Engineer: A glutamine on a helix of our target, glutathione S-transferase from Gossypium, meets both the framework and CDR3 of this nanobody.

The target sequence is: MGHYDTFTLVPALIIALAAKSKDSKNAAIAELEQGLVHLEEAASTKLSKGKALFGGENLGYMDIALGPFLVWIGIMEKLNGVKLLNETNTPSLLRWADSFFSHAVVKTIFPEAEKLIEFAMKLIPVLGDRPELRLLLGISD

The starting nanobody is: QVQLQESGGGLVQAGGSLRLSCAASGSIGGIWIMTWYRQAPGKQREWVATMRSNGNKNYASSVEGRFTLSRDNAKNTVYLQMNSLKPEDTAVYYCNLPWGARSYWGQGTQVTVSS

Here is the predicted structure of the unmutated complex.
Amino acid sequence: MGHYDTFTLVPALIIALAAKSKDSKNAAIAELEQGLVHLEEAASTKLSKGKALFGGENLGYMDIALGPFLVWIGIMEKLNGVKLLNETNTPSLLRWADSFFSHAVVKTIFPEAEKLIEFAMKLIPVLGDRPELRLLLGISD
Amino acid sequence: QVQLQESGGGLVQAGGSLRLSCAASGSIGGIWIMTWYRQAPGKQREWVATMRSNGNKNYASSVEGRFTLSRDNAKNTVYLQMNSLKPEDTAVYYCNLPWGARSYWGQGTQVTVSS
């Protein structure tokens, strides 16, 4: 069936954000939709029994490692009119995202996440063809 | 649980048509995404088309205008109508459904387009 891991999800997100062609963008969004369902399968076990965060009541390593991708997922949803996190396909991740952005520490870091998303949406078309951005995000050609 | 079954493949001459089906066993309500991929021997899997539950449809530029997605809700089936087929459309076609916290794949259906 193929495998979906960080190496699949991260490249798909970056390509979808920066893609110049409609084909590359749409293919990357499809891979992202699949990758998020695989992440949901893994996450549902760790978030079972009502855990709000991977670290329980407080932020743990997984929350810090995965949390920043939630901003970029939100940007992708707005740019493309898609629902990447939703109750049907990614219920645990959706609830986790709500808990993550509601956490007091996260609020001090991202106090106006909506404005950050709006600003990033204006910049992505300008930055989409930047080799240095691809290097910063760890994608080799 | 959901199982996907592709059908409708076969051998056809260039310029001909085929209609692929991806039938889901069980109810697939709510938000869903159905994607068709194809893979020719020795080549990477290629995205072909995506249909979303909100009616949004996207096609690869290599098939746009020739391939059309549709759905029969009574049969829980998504169709890929393939017209003006070319030899380069020859591949095993797969449907994928990331739904209900799982990702479902069919076993594939062979499409062969002779010159």

How do they fit together?

Analyst: That glutamine is target Q34, touched by binder Y37, N96, P98 and W105. Next to it, target E33 pairs with binder R52, while CDR1 and CDR3 reach a target loop carrying N86, T88 and N89. Numbering is sequential along each chain, not an antibody scheme. Structures and outcomes alike are computed, so a prediction rather than an assay decides each verdict.

Engineer: Should I prioritize G100L when choosing which binders to make?

Analyst: No, predicted binding falls sharply. In the starting design, G100 of CDR3 hydrogen bonds through its backbone to target T88 and N89. With leucine there, the nanobody cannot be placed reliably on the target. A bulky, nonpolar side chain may be hard to accommodate so close to this polar loop.

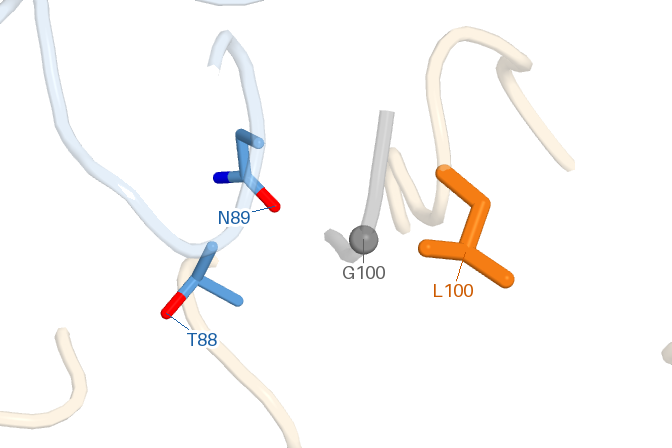
G100L beside target T88 and N89, with the old residue gray, the new one orange and the target's residues blue. Each close-up shows one of several predicted models, with close polar atoms joined by dashes; a bond that most other predictions lack is treated as absent in the text.

Engineer: Is the R52K mutant better, worse, or the same as the running best?

Analyst: Far worse, by prediction. R52 in CDR2 forms a salt bridge with target E33 and rests against V82, whereas the mutant has no dependable binding arrangement. Lysine keeps the charge, so arginine's longer reach and flat guanidinium group probably matter here.

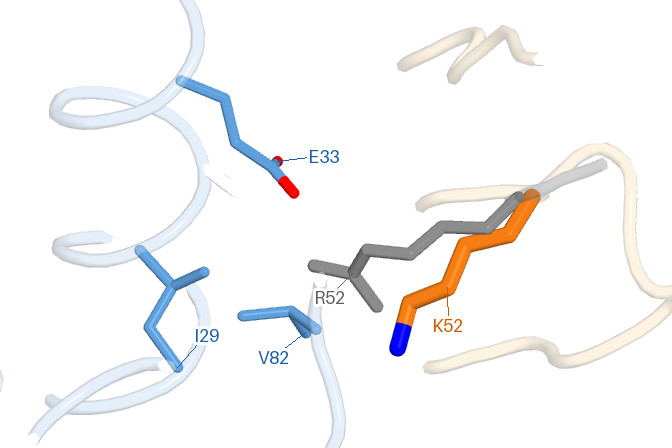
R52K laid onto the earlier design's pose, with target I29, E33 and V82.

Engineer: Is the I31S mutant a poorer binder than the running best?

Analyst: Yes, it is predicted to be much poorer. I31 in CDR1 lies against target N86, and its backbone hydrogen bonds to T88. With serine, no convincing complex emerges. Perhaps so small a side chain gives up the packing and offers nothing in its place.

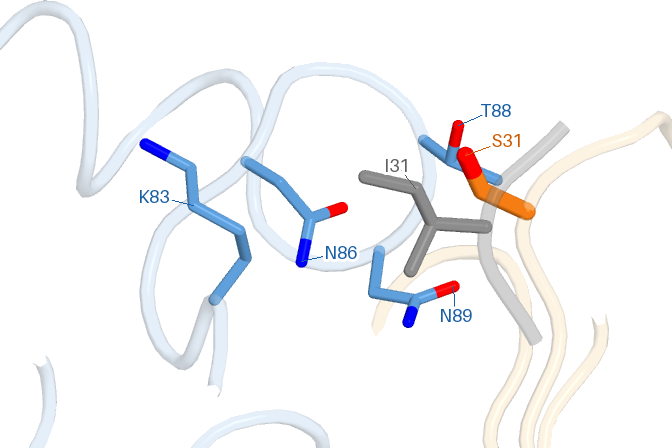
I31S laid onto the earlier design's pose, with target K83, N86, T88 and N89.

Engineer: Does R102W make this binder stickier?

Analyst: No, it is expected to be far less sticky. R102 in CDR3 only grazes target V37 and E41, yet tryptophan leaves the nanobody's placement uncertain. Such faint contacts do not explain the loss, though added bulk or the removal of positive charge near a glutamate could contribute.

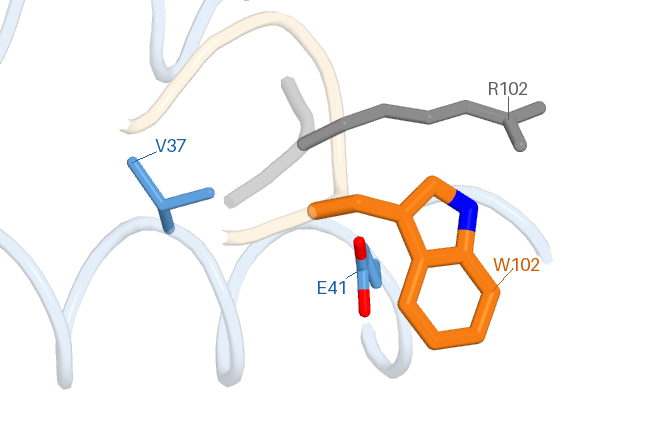
R102W laid onto the earlier design's pose, with target V37 and E41.

Engineer: Does A101R deserve priority?

Analyst: Yes, predicted binding rises, and this mutant replaces the starting design as the running best. A101 in CDR3 merely brushes a target patch that includes E40 and P91. Arginine packs against both and forms a salt bridge with E40, so its length and charge plausibly exploit a surface that alanine can hardly reach. Elsewhere, binder P98 gains contact with target E33, while binder W105 loses contact with target Q34.

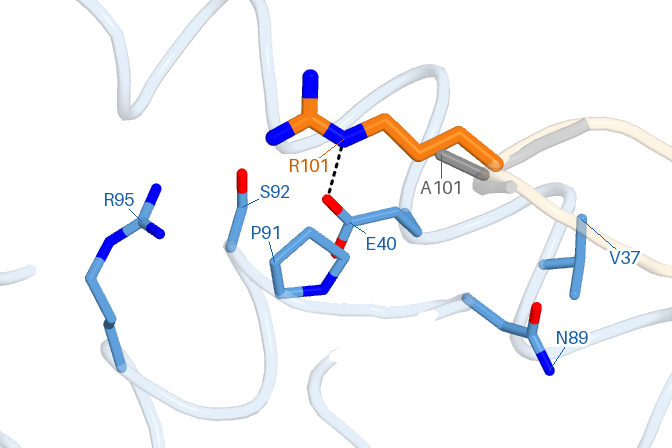
A101R with target V37, E40, N89 and P91.

Engineer: How does G29D compare with the running best: better, worse, or the same?

Analyst: Far worse in the prediction. G29 in CDR1 skims target T88, and aspartate finds no lasting partner. The nanobody shifts: its T35 gains a hydrogen bond to target Q34, but its I31 loses contact with target K83, N86 and T88. Glycine may permit a loop shape that aspartate disfavors, which would let it matter despite making so little contact.

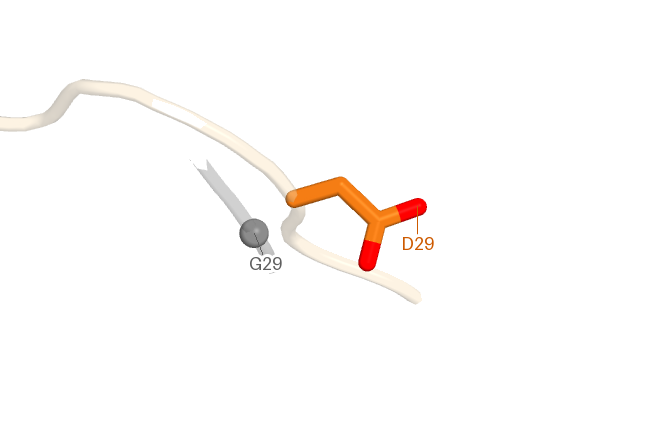
G29D with the old binder laid onto the mutant's pose and no target residue close enough to draw.

Engineer: Is the I31L mutant a poorer binder?

Analyst: Yes, it is modelled as poorer. In the running best, I31 packs against target K83 and N86, with backbone hydrogen bonds to T88 and N89. Leucine holds none of these steadily, and binder R52 also loses its contact with target V82. The two side chains are equal in size and similarly hydrophobic, which suggests that shape matters here.

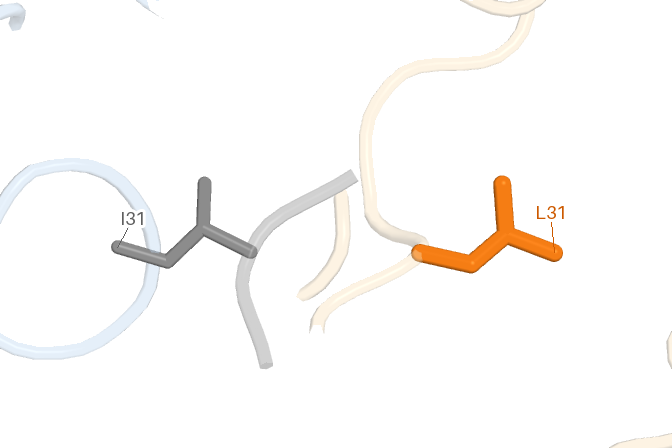
I31L with the old binder laid onto the mutant's pose and no target residue near enough to show.

Engineer: Does G100N make the nanobody stickier?

Analyst: No, it is predicted to be about equally sticky, so glycine stays. Asparagine preserves the backbone hydrogen bond to target N89. This position can therefore accept a side chain, and a polar one may suit it better than leucine does. The comparison is imperfect, because the leucine mutant lacks A101R.

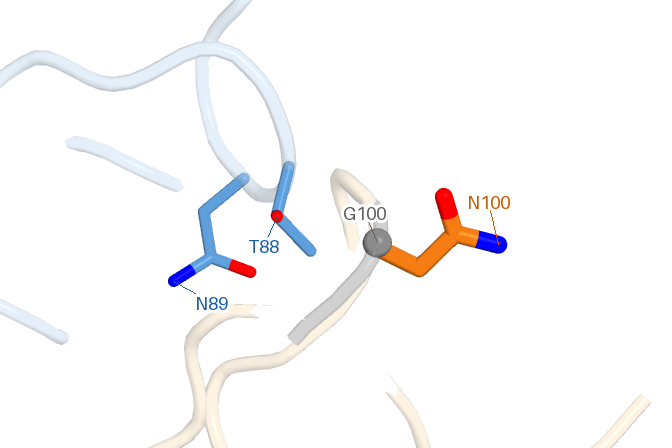
G100N with target T88 and N89.

Engineer: Should I prioritize P98V?

Analyst: Yes, computed binding rises, and P98V joins A101R in the running best. Proline at this CDR3 position touches target E33, Q34 and V37, while valine touches only Q34. However, binder R101 gains packing and a backbone hydrogen bond with target N89, and binder W105 gains contact with target M1, although binder W99 loses target T88. Removing proline's ring may let the loop settle in a way that benefits its neighbors.

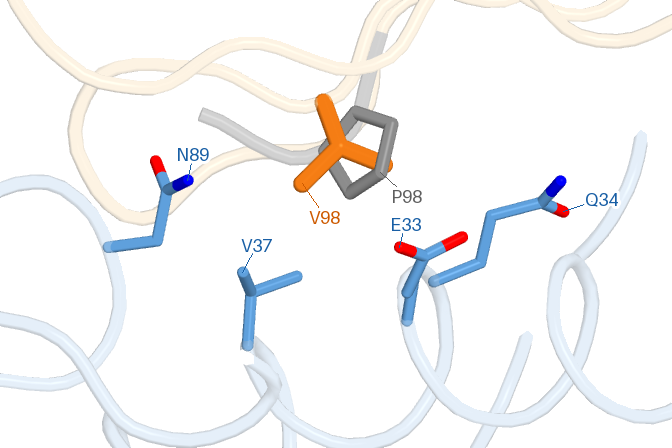
P98V with target E33, Q34, V37 and N89.

Engineer: Is the I33T mutant better, worse, or the same?

Analyst: About the same by prediction, so it is not carried forward. I33 in CDR1 leans on target E33. Threonine keeps that contact and adds a hydrogen bond, and binder V98 also reaches E33. The new bond may only repay the cost of taking polar groups out of water.

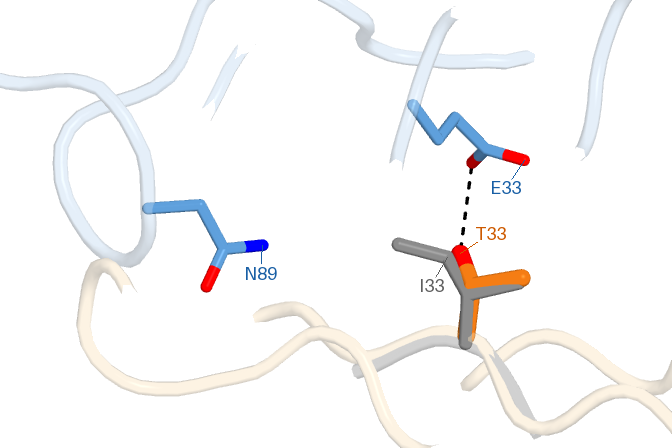
I33T with target E33 and N89.

Engineer: With V98 in place, is the G100N mutant a poorer binder than the running best?

Analyst: No, it is predicted to be roughly equivalent. Glycine and asparagine again make the same backbone hydrogen bond to target N89, and the added side chain finds no steady partner of its own. The running best keeps glycine.

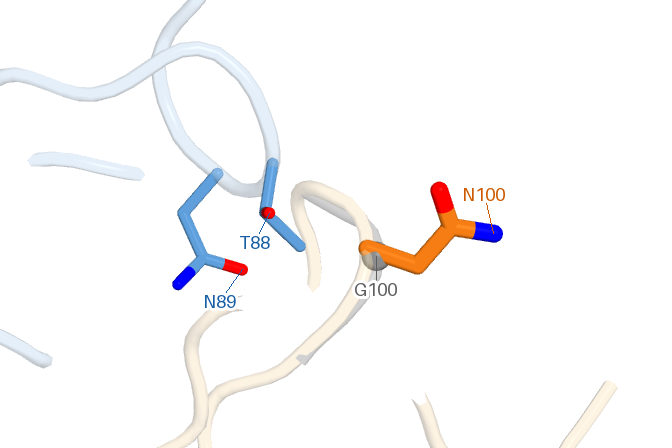
G100N in the V98 binder, with target T88 and N89.

Engineer: Does I31D make it stickier?

Analyst: No, expected stickiness is about equal, and isoleucine stays. Aspartate replaces packing against target K83 with a salt bridge, while retaining the N86 contact and the backbone bonds to T88 and N89. Binder W99 also regains target T88. Taken with serine and leucine, this suggests that position 31 needs to stay seated on the target loop, which either a fitting shape or a complementary charge can achieve.

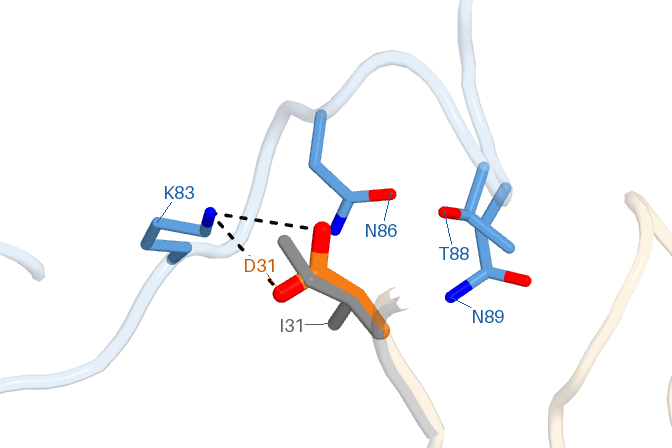
I31D with target K83, N86, T88 and N89.

Engineer: Should K57I be high on my list to make?

Analyst: There is no particular reason, as predicted binding is essentially unchanged. Neither lysine nor isoleucine at this CDR2 position makes a sustained contact with the target, which probably explains why trading a charge for a hydrophobic group matters so little. The mutation is not kept.

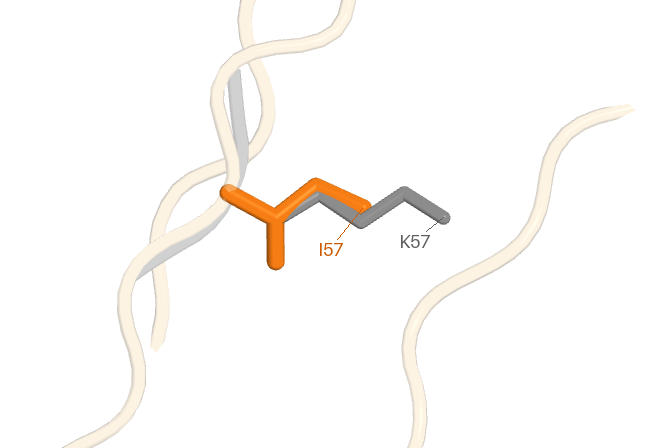
K57I, with no target residue close enough to draw.

Engineer: Is N54G better, worse, or the same for binding?

Analyst: Much the same, as modelled. N54 in CDR2 hydrogen bonds to the backbone of target G81, and glycine gives that up without a replacement. The bond may be worth little, or glycine's flexibility may offset its loss. The running best retains asparagine.

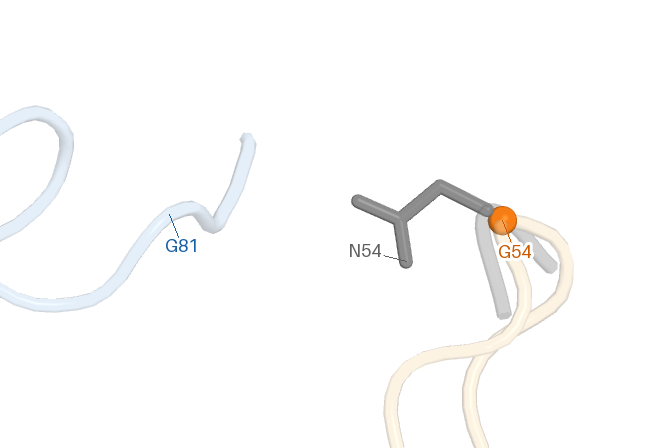
N54G with target G81.

Engineer: Is the N96K mutant a poorer binder?

Analyst: Yes, far poorer in the prediction. N96 in CDR3 sits against target Q34. Lysine keeps that contact and adds a hydrogen bond, but the nanobody moves. Binder I33 picks up target Q34 and V37, while binder I31 gains packing against target N89 and loses its hold on K83, N86 and T88. Making room for the longer side chain seems to pull CDR1 out of position.

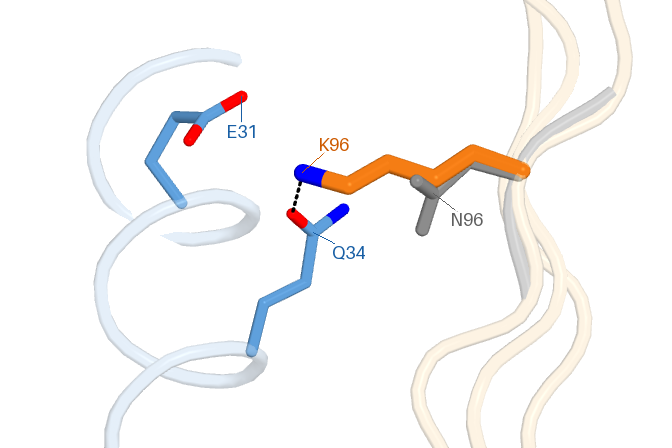
N96K with the old binder laid onto the mutant's pose, showing target E31 and Q34.

Engineer: Does V98K make the binder stickier?

Analyst: No, it is predicted to be much less sticky. Where valine touches only target Q34, lysine also reaches E33 and V37, and both it and binder W99 gain backbone hydrogen bonds to target N89. But binder Y37 loses its hydrogen bond to target Q34, and binder N96 loses its packing there. The long, charged side chain may disrupt an arrangement around Q34 that is worth more than the added contacts.

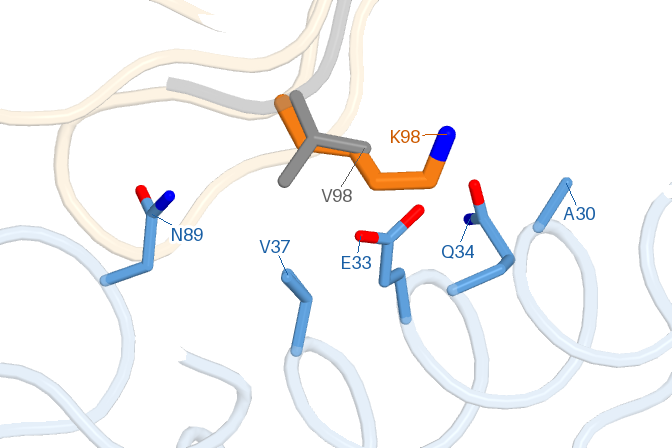
V98K with target A30, E33, Q34, V37 and N89.

Engineer: Should I give R101K priority?

Analyst: Not particularly, since predicted binding is about unchanged, and arginine stays. In the running best, R101 forms a salt bridge with target E40, hydrogen bonds to S44, packs against N89 and P91, and bonds to N89 through its backbone. Lysine keeps the N89 and P91 interactions and lies against E40, without the salt bridge or the S44 bond. A long, positive side chain appears to be enough.

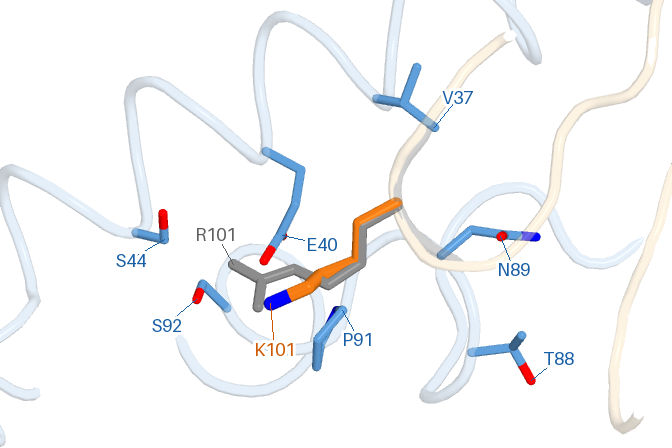
R101K with target E40, S44, N89 and P91.

Engineer: Which design is best overall?

Analyst: The one carrying A101R and P98V. It is predicted to bind far better than the starting nanobody, and its interface is modelled with confidence.

Its sequence is: QVQLQESGGGLVQAGGSLRLSCAASGSIGGIWIMTWYRQAPGKQREWVATMRSNGNKNYASSVEGRFTLSRDNAKNTVYLQMNSLKPEDTAVYYCNLVWGRRSYWGQGTQVTVSS

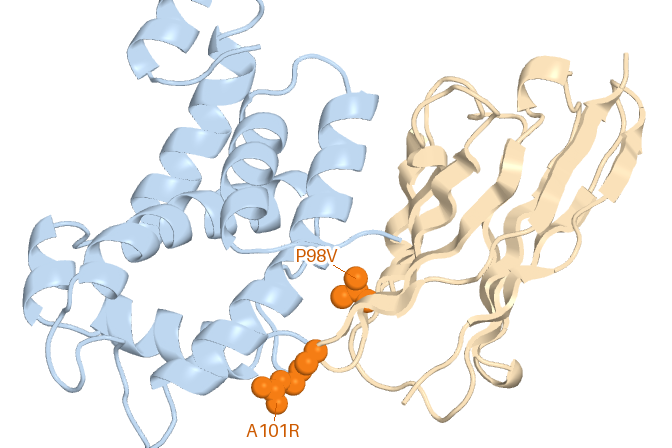
The final complex, with the target pale blue, the binder pale orange and the side chains from P98V and A101R as orange spheres.

Engineer: What does this target want from a binder?

Analyst: The predictions favor a binder that holds both the helix around target E33 and Q34 and the loop from K83 to N89. At target Q34, they favor keeping binder Y37 and a compact N96, with valine at 98 preferred to proline or lysine. Target E33 is best served by arginine at binder position 52, with isoleucine or threonine at 33. The patch around target E40 and P91 suits a long, positive side chain at 101, either arginine or lysine.

On the target loop, the favored designs preserve backbone hydrogen bonds, using isoleucine or aspartate at binder position 31 and glycine or asparagine at 100. Binder positions 54 and 57 look more forgiving. Framework residues W47 and S61, with N58 of CDR2, cover target D23, N26 and A27 between them, though no mutant tests their importance.

In the binder, the predictions argue against lysine at 52, 96 or 98, serine or leucine at 31, and leucine at 100. They also disfavor aspartate at 29 and tryptophan at 102, even though the original residues there scarcely touch the target.